Variants of a minibinder against a DUF4325 domain-containing protein

The target was a DUF4325 domain-containing protein from Pseudomonadota.

Target sequence: MGETMIIVAKDFSRAPAGRFISDGPNSGTRFRDDYLVPALNRGDDVVVQLDGVRAYGSSFLDEAFGGLKRMGYAAADLVKRIKLLSSDPSLVAEIRGYWS

Starting binder sequence: PPRLTRAERKRALAFMYKLHYALRKGNTSPLPPHAQRQVARLSPEDKQELARLAERAMRIDEDGGSPEAFDRAVAAARRFLAQ

The predicted pose of the binder on its target:
């Protein structure tokens, strides 16, 4: 059990976009499945650094983070285990809203 | 195909998400053992089609599509797992 740091702009993409795999290479599904799910399944707490990305679309965020709840993760566990780092408090609030 | 209840649709949706993940990552451990065995028997082409059906169900749910369309997509995916 440990901690995984994910820097979206460096580790994934400066231009995340889209919801499903068929929408493009930097979709919310890809971020969830390649970064979030593996870390959660190892038993890690996850720290997501959100700064450095040009813009986040709501479909990307909803699928990446809200998709965890739809996949069957408990909202209380997501709130506890995923820490969001951002200079934009409204972005953090939006993401946490996909878990309610 | 038989109509799913609201609770059954929620469980089916979660299963479609897990199935899609498993097929995309090549890792069936999140699936029940019966589903793991069935996926292992599928050709690469059938795995691709099953993943497409799972994504279709997820997209119907996201778009607020008809319960009937969702249930049909789930039933189609389940037929791969019943073979």
């Amino acid at each position: 059990m440990g901690e995984t740091m994910i820097i979206v702009a460096k580790d994934f993409s400066r231009a995340p976009a889209g919801r499903f795999i068929s929408d493009g290479p930097n979709s919310g599904t890809r971020f969830r499945d390649d970064y979030l799910v593996p870390a959660l399944n190892r038993g890690d707490d996850v720290v997501v650094q959100l700064d450095g990305v040009r813009a986040y679309g709501s479909s990307f965020l909803d699928e990446a983070f809200g998709g965890l709840k739809r996949m069957g993760y408990a909202a209380a566990d997501l709130v506890k285990r995923i820490k969001l780092l951002s200079s934009d408090p409204s972005l953090v609030a939006e993401i946490r809203g996909y878990w309610s | 195909p038989p109509r799913l209840t609201r609770a059954e649709r929620k469980r089916a949706l979660a299963f479609m998400y897990k199935l899609h993940y498993a097929l995309r990552k090549g890792n069936t451990s999140p699936l029940p053992p019966h589903a793991q065995r069935q996926v292992a028997r599928l050709s690469p082409e059938d795995k691709q089609e099953l993943a497409r059906l799972a994504e279709r169900a997820m997209r119907i749910d996201e778009d607020g599509g008809s319960p009937e369309a969702f249930d049909r997509a789930v039933a189609a995916a389940r037929r791969f797992l019943a073979q």

All structures and binding outcomes below came from computed models of the interface, not from measurement.

The edit E55->H, in helix 3, rendered the binder far less sticky toward the target in the prediction. In the starting design, E55 lay against target F20 and formed hydrogen bonds to S22 and the backbone of I21. The variant could not be placed reliably, so loss of these bonds was only a likely explanation.

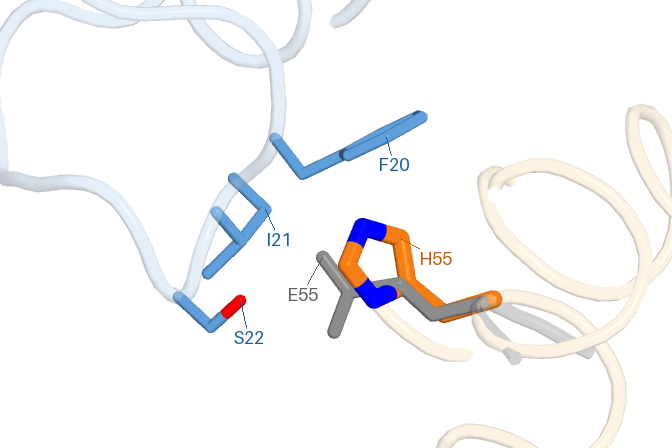
E55->H laid onto the starting pose near target F20, I21 and S22, with the old side chain gray, the new one orange and target residues blue. Dashes in these pictures mark polar contacts in a single prediction; the text counts only contacts that most of the models share.

Predicted affinity for Y17->E, in helix 1, was severely compromised. The tyrosine had contacted target R32, E63, R70 and M71, hydrogen bonding to E63 and R70. No dependable binding mode emerged with glutamate, which removed the ring and may have brought a negative charge too near target E63.

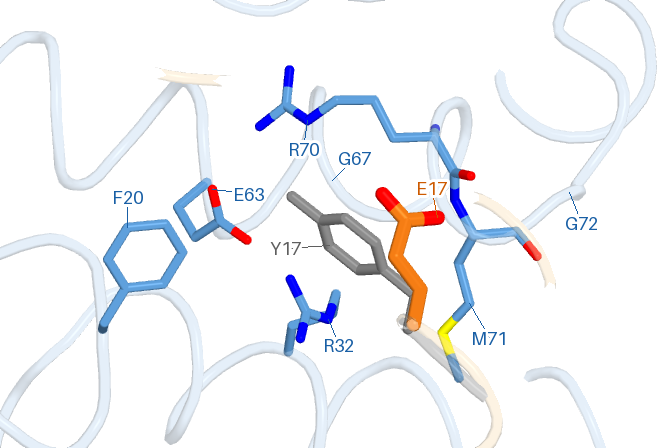
Y17->E laid onto the starting pose, with target residues including R32, E63, R70 and M71.

The helix 1 edit K18->Q sharply lowered predicted affinity. K18 had rested against target M71, probably through the hydrocarbon part of its side chain, and the variant's position on the target was uncertain. That contact alone did not readily explain so large a loss. The starting design remained the current lead.

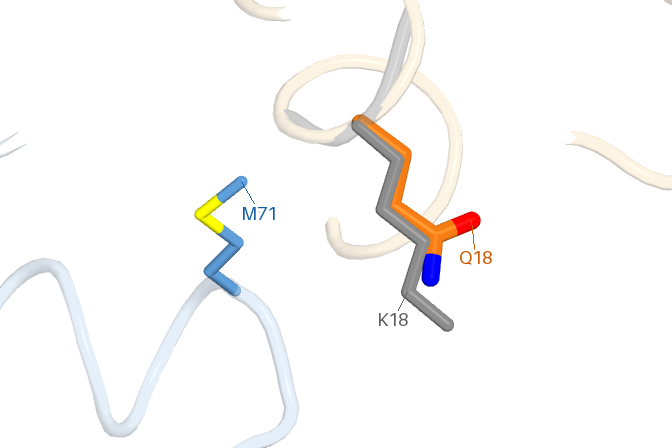
K18->Q laid onto the starting pose beside target M71.

With R24->Y applied in helix 1, modelled binding was greatly enhanced. Arginine had touched target I21 and formed a salt bridge with D34, but it also lay against the similarly charged target R30. Tyrosine fitted against target I21, D33 and D34 and hydrogen bonded to D34, while binder H20 gained contact with I21. Relief of repulsion and the new packing probably outweighed the lost salt bridge. This variant became the current lead.

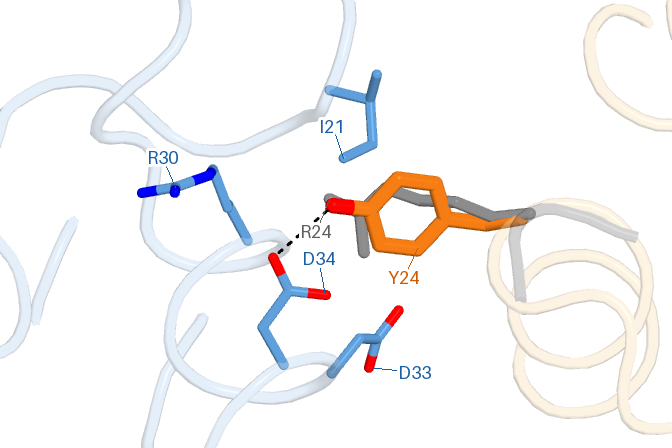
R24->Y with target I21, R30, D33 and D34.

In helix 3, R59->H was predicted to make the binder less sticky than the current lead. Histidine kept the contact with target F20 but lost arginine's hydrogen bond to target S22 and salt bridge to D23. A shorter, mostly neutral side chain seemed poorly suited to these polar partners.

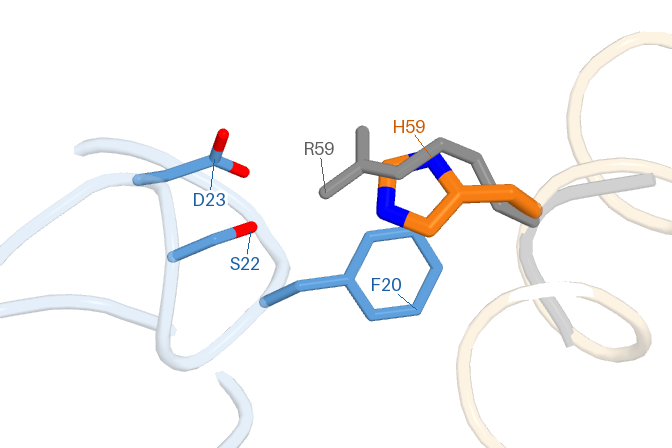
R59->H with target F20, S22 and D23.

Computed affinity for Y24->N was heavily compromised. Asparagine still touched target I21 but gave up the packing with D33 and D34 and the hydrogen bond to D34. Binder K25 also lost its contact with target D33. A polar group was apparently insufficient without the reach and surface of the tyrosine ring.

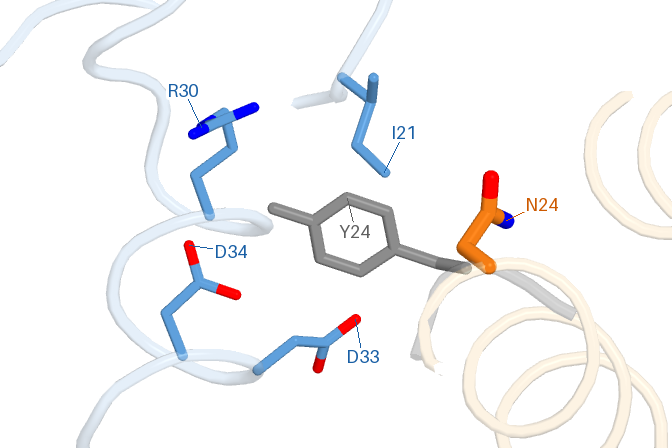
Y24->N with target I21, R30, D33 and D34.

The edit E55->P lowered expected affinity by a wide margin. Glutamate had contacted target F20 and hydrogen bonded to S22, whereas proline made no persistent contact, and binder H20 came away from target I21. Proline lacks a backbone amide hydrogen, so it may also have disturbed helix 3.

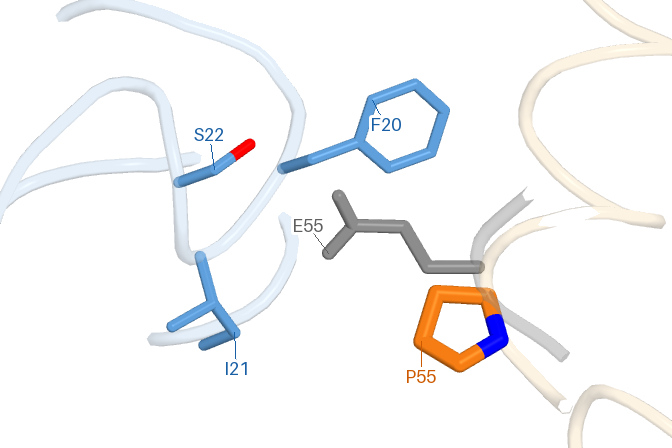
E55->P with target F20, I21 and S22.

With H20->W applied in helix 1, predicted binding was greatly reduced. H20 sat against target I21 in the current lead, and the variant yielded no trustworthy arrangement of the complex. The larger indole may have been too bulky for this site, although no clash could be established.

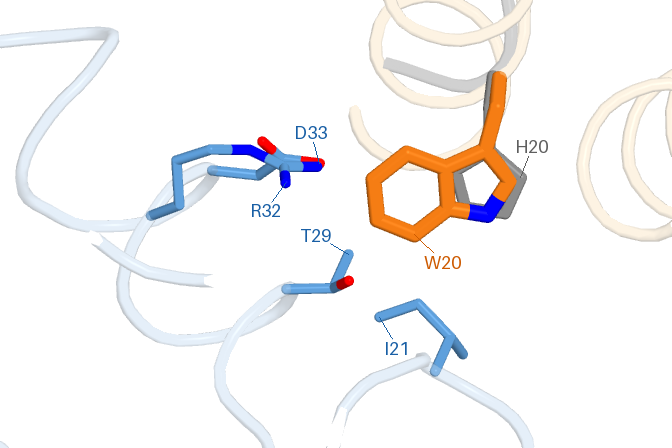
H20->W laid onto the current lead's pose near target I21, T29, R32 and D33.

The loop edit P30->L rendered the modelled binder stickier. Proline had made no lasting contact, while leucine grazed target V37, N41 and M71, and binder Y24 gained a hydrogen bond to target R30. Added hydrophobic surface or a change in loop flexibility could have helped, but such light contacts left the cause open. The variant, carrying R24->Y + P30->L, became the current lead.

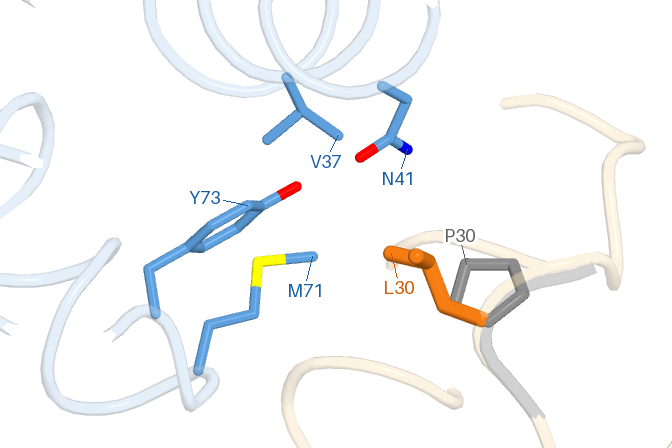
P30->L with target V37, N41, M71 and Y73.

Predicted affinity for R59->H, now made with L30 present, was again compromised. Histidine retained target F20 and lost the polar interactions with S22 and D23, as before. This time the contact of binder H20 with target I21 and the hydrogen bond from binder Y24 to target R30 disappeared as well.

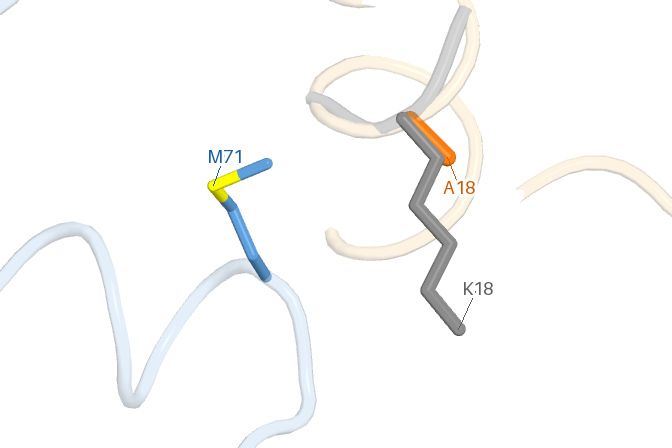
K18->A with target M71.

The edit K18->A, which came just before that repeat of R59->H and was made on the same current lead, lowered computed affinity steeply. Lysine had lain against target M71, whereas alanine held no stable contact with the target. Together with the glutamine variant, this suggested that the length of lysine, its charge or both mattered at this position.

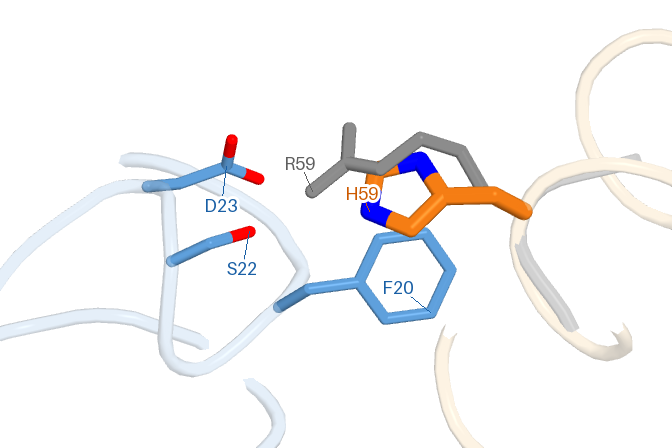
R59->H with target F20, S22 and D23.

With R59->L applied, binding was expected to be reduced. Leucine preserved the contact with target F20 but had no polar group for S22 or D23. Binder A14 gained contact with target M71, while binder H20 and E55 lost their packing against target I21 and F20, respectively, and binder Y24 lost its bond to target R30. Hydrophobic contact alone did not appear to replace arginine.

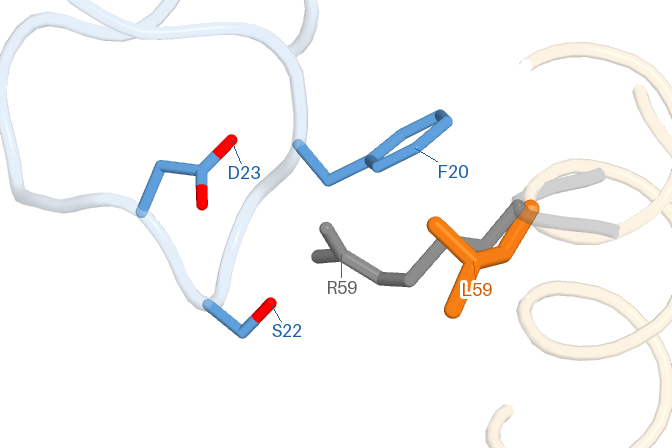
R59->L with target F20, S22 and D23.

The edit Y24->W left the binder less sticky in the prediction. Tryptophan lay against target I21 and R30, without tyrosine's packing against D33 and D34 or its hydrogen bonds to R30 and D34. A new contact between binder A14 and target M71 did not compensate. The site seemed to favor the shape and hydroxyl of tyrosine over aromatic bulk in general.

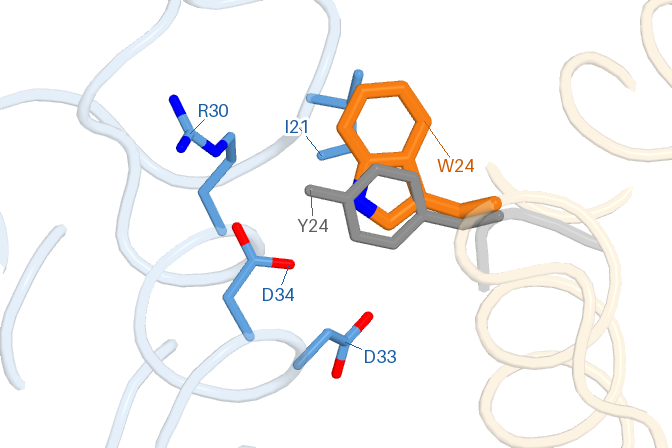
Y24->W with target I21, R30, D33 and D34.

Modelled affinity for R59->N was compromised. Asparagine touched target F20 but made neither the hydrogen bond to S22 nor the salt bridge to D23, and binder Y24 lost its bond to target R30. Histidine, leucine and asparagine had all forfeited the same interactions with S22 and D23, which pointed to a need for arginine's reach and positive charge.

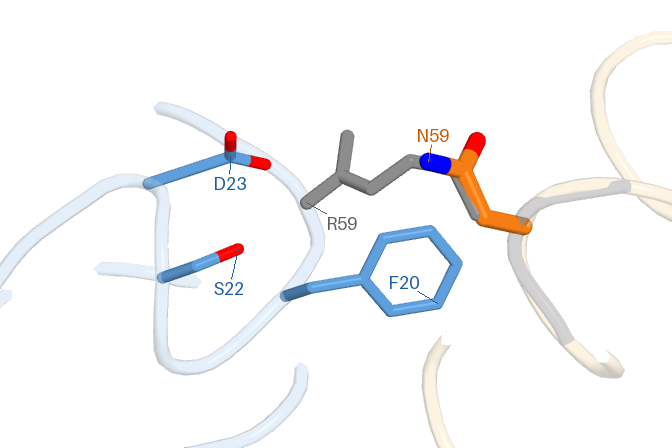
R59->N with target F20, S22 and D23.

Repeated on the current lead, E55->H lowered predicted affinity. This time the complex could be interpreted: histidine stayed against target F20 but lost the hydrogen bond to S22. Binder Y17, H20 and M58 lost packing with target E63, I21 and F20, respectively, although binder A14 gained M71. These scattered changes suggested that glutamate helped to seat both binding helices.

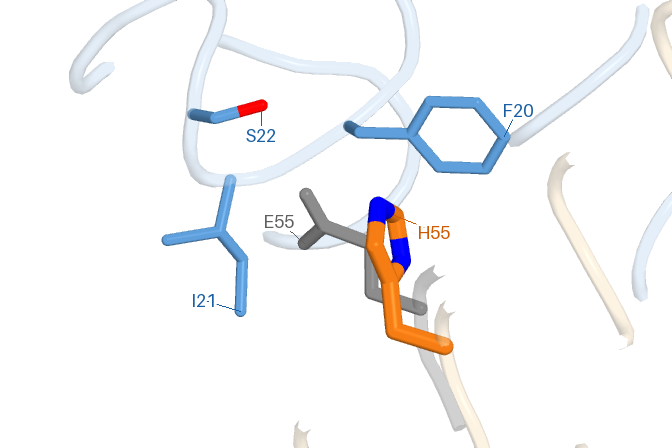
E55->H with target F20, I21 and S22.

With Y21->W applied in helix 1, computed binding was greatly reduced. Tryptophan retained tyrosine's contacts with target D33, V37 and M71 and added a hydrogen bond to the backbone of D33, while binder K25 lost its contact with that residue. The contacts did not explain the size of the drop, though the larger ring may have fitted less comfortably.

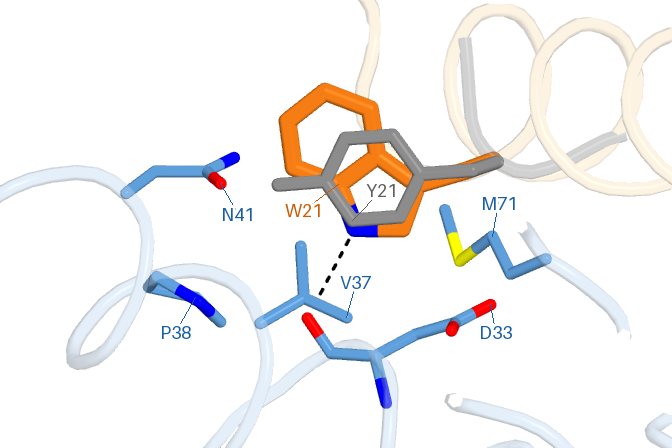
Y21->W with target D33, V37, P38, N41 and M71.

The helix 3 edit E62->A was predicted to render the binder stickier. Glutamate had formed a salt bridge with target R19 but also sat near the negatively charged target D62. Alanine kept the contacts with target R19 and F20, and removing the repulsion plausibly outweighed losing both the salt bridge and the bond from binder Y24 to target R30. This variant became the current lead.

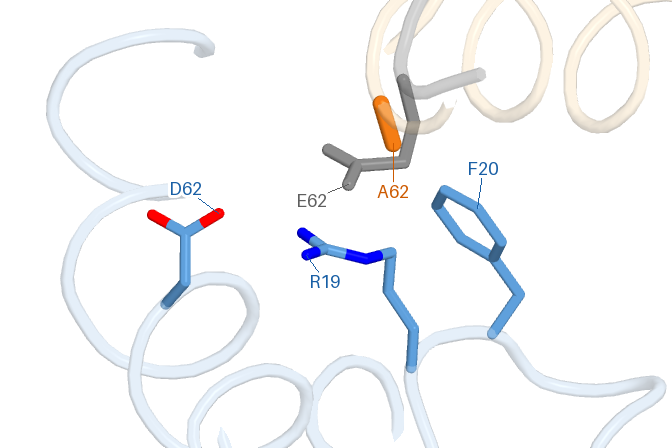
Binder E62->A with target R19, F20 and D62.

The best design overall carried R24->Y + P30->L + E62->A. It ranked far above the starting design in predicted binding, and its interface was modelled with confidence.

Final binder sequence: PPRLTRAERKRALAFMYKLHYALYKGNTSLLPPHAQRQVARLSPEDKQELARLAERAMRIDADGGSPEAFDRAVAAARRFLAQ

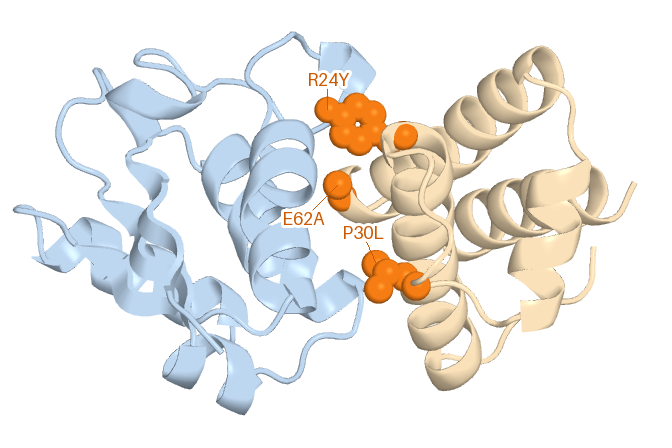
The final complex, with the target pale blue, the binder pale orange and the side chains that differ from the start as orange spheres.

The predictions favored a binder that met this target with two helices. On helix 1, they favored Y17 for packing and hydrogen bonds at target E63 and R70, the long K18 against target M71, and Y21 against target D33, V37 and M71. Position 24 did best as a tyrosine spanning target I21, D33 and D34. Binder K25 added a salt bridge to target D34, and binder L13 and A14 touched target R70 and M71, respectively, although these three positions were never varied. In the following loop, leucine was preferred to proline at position 30.

On helix 3, binder E55, M58, R59 and A62 gathered around target F20. Touching that ring did not appear sufficient, as the predictions favored glutamate at 55 to hydrogen bond with target S22 and arginine at 59 to reach S22 and D23, along with a small, neutral residue at 62. They disfavored tryptophan at binder positions 20, 21 and 24, proline at 55, and shorter side chains at 18 and 59. They also disfavored like charges beside target R30 and D62, even when the same binder residue formed a salt bridge with another partner.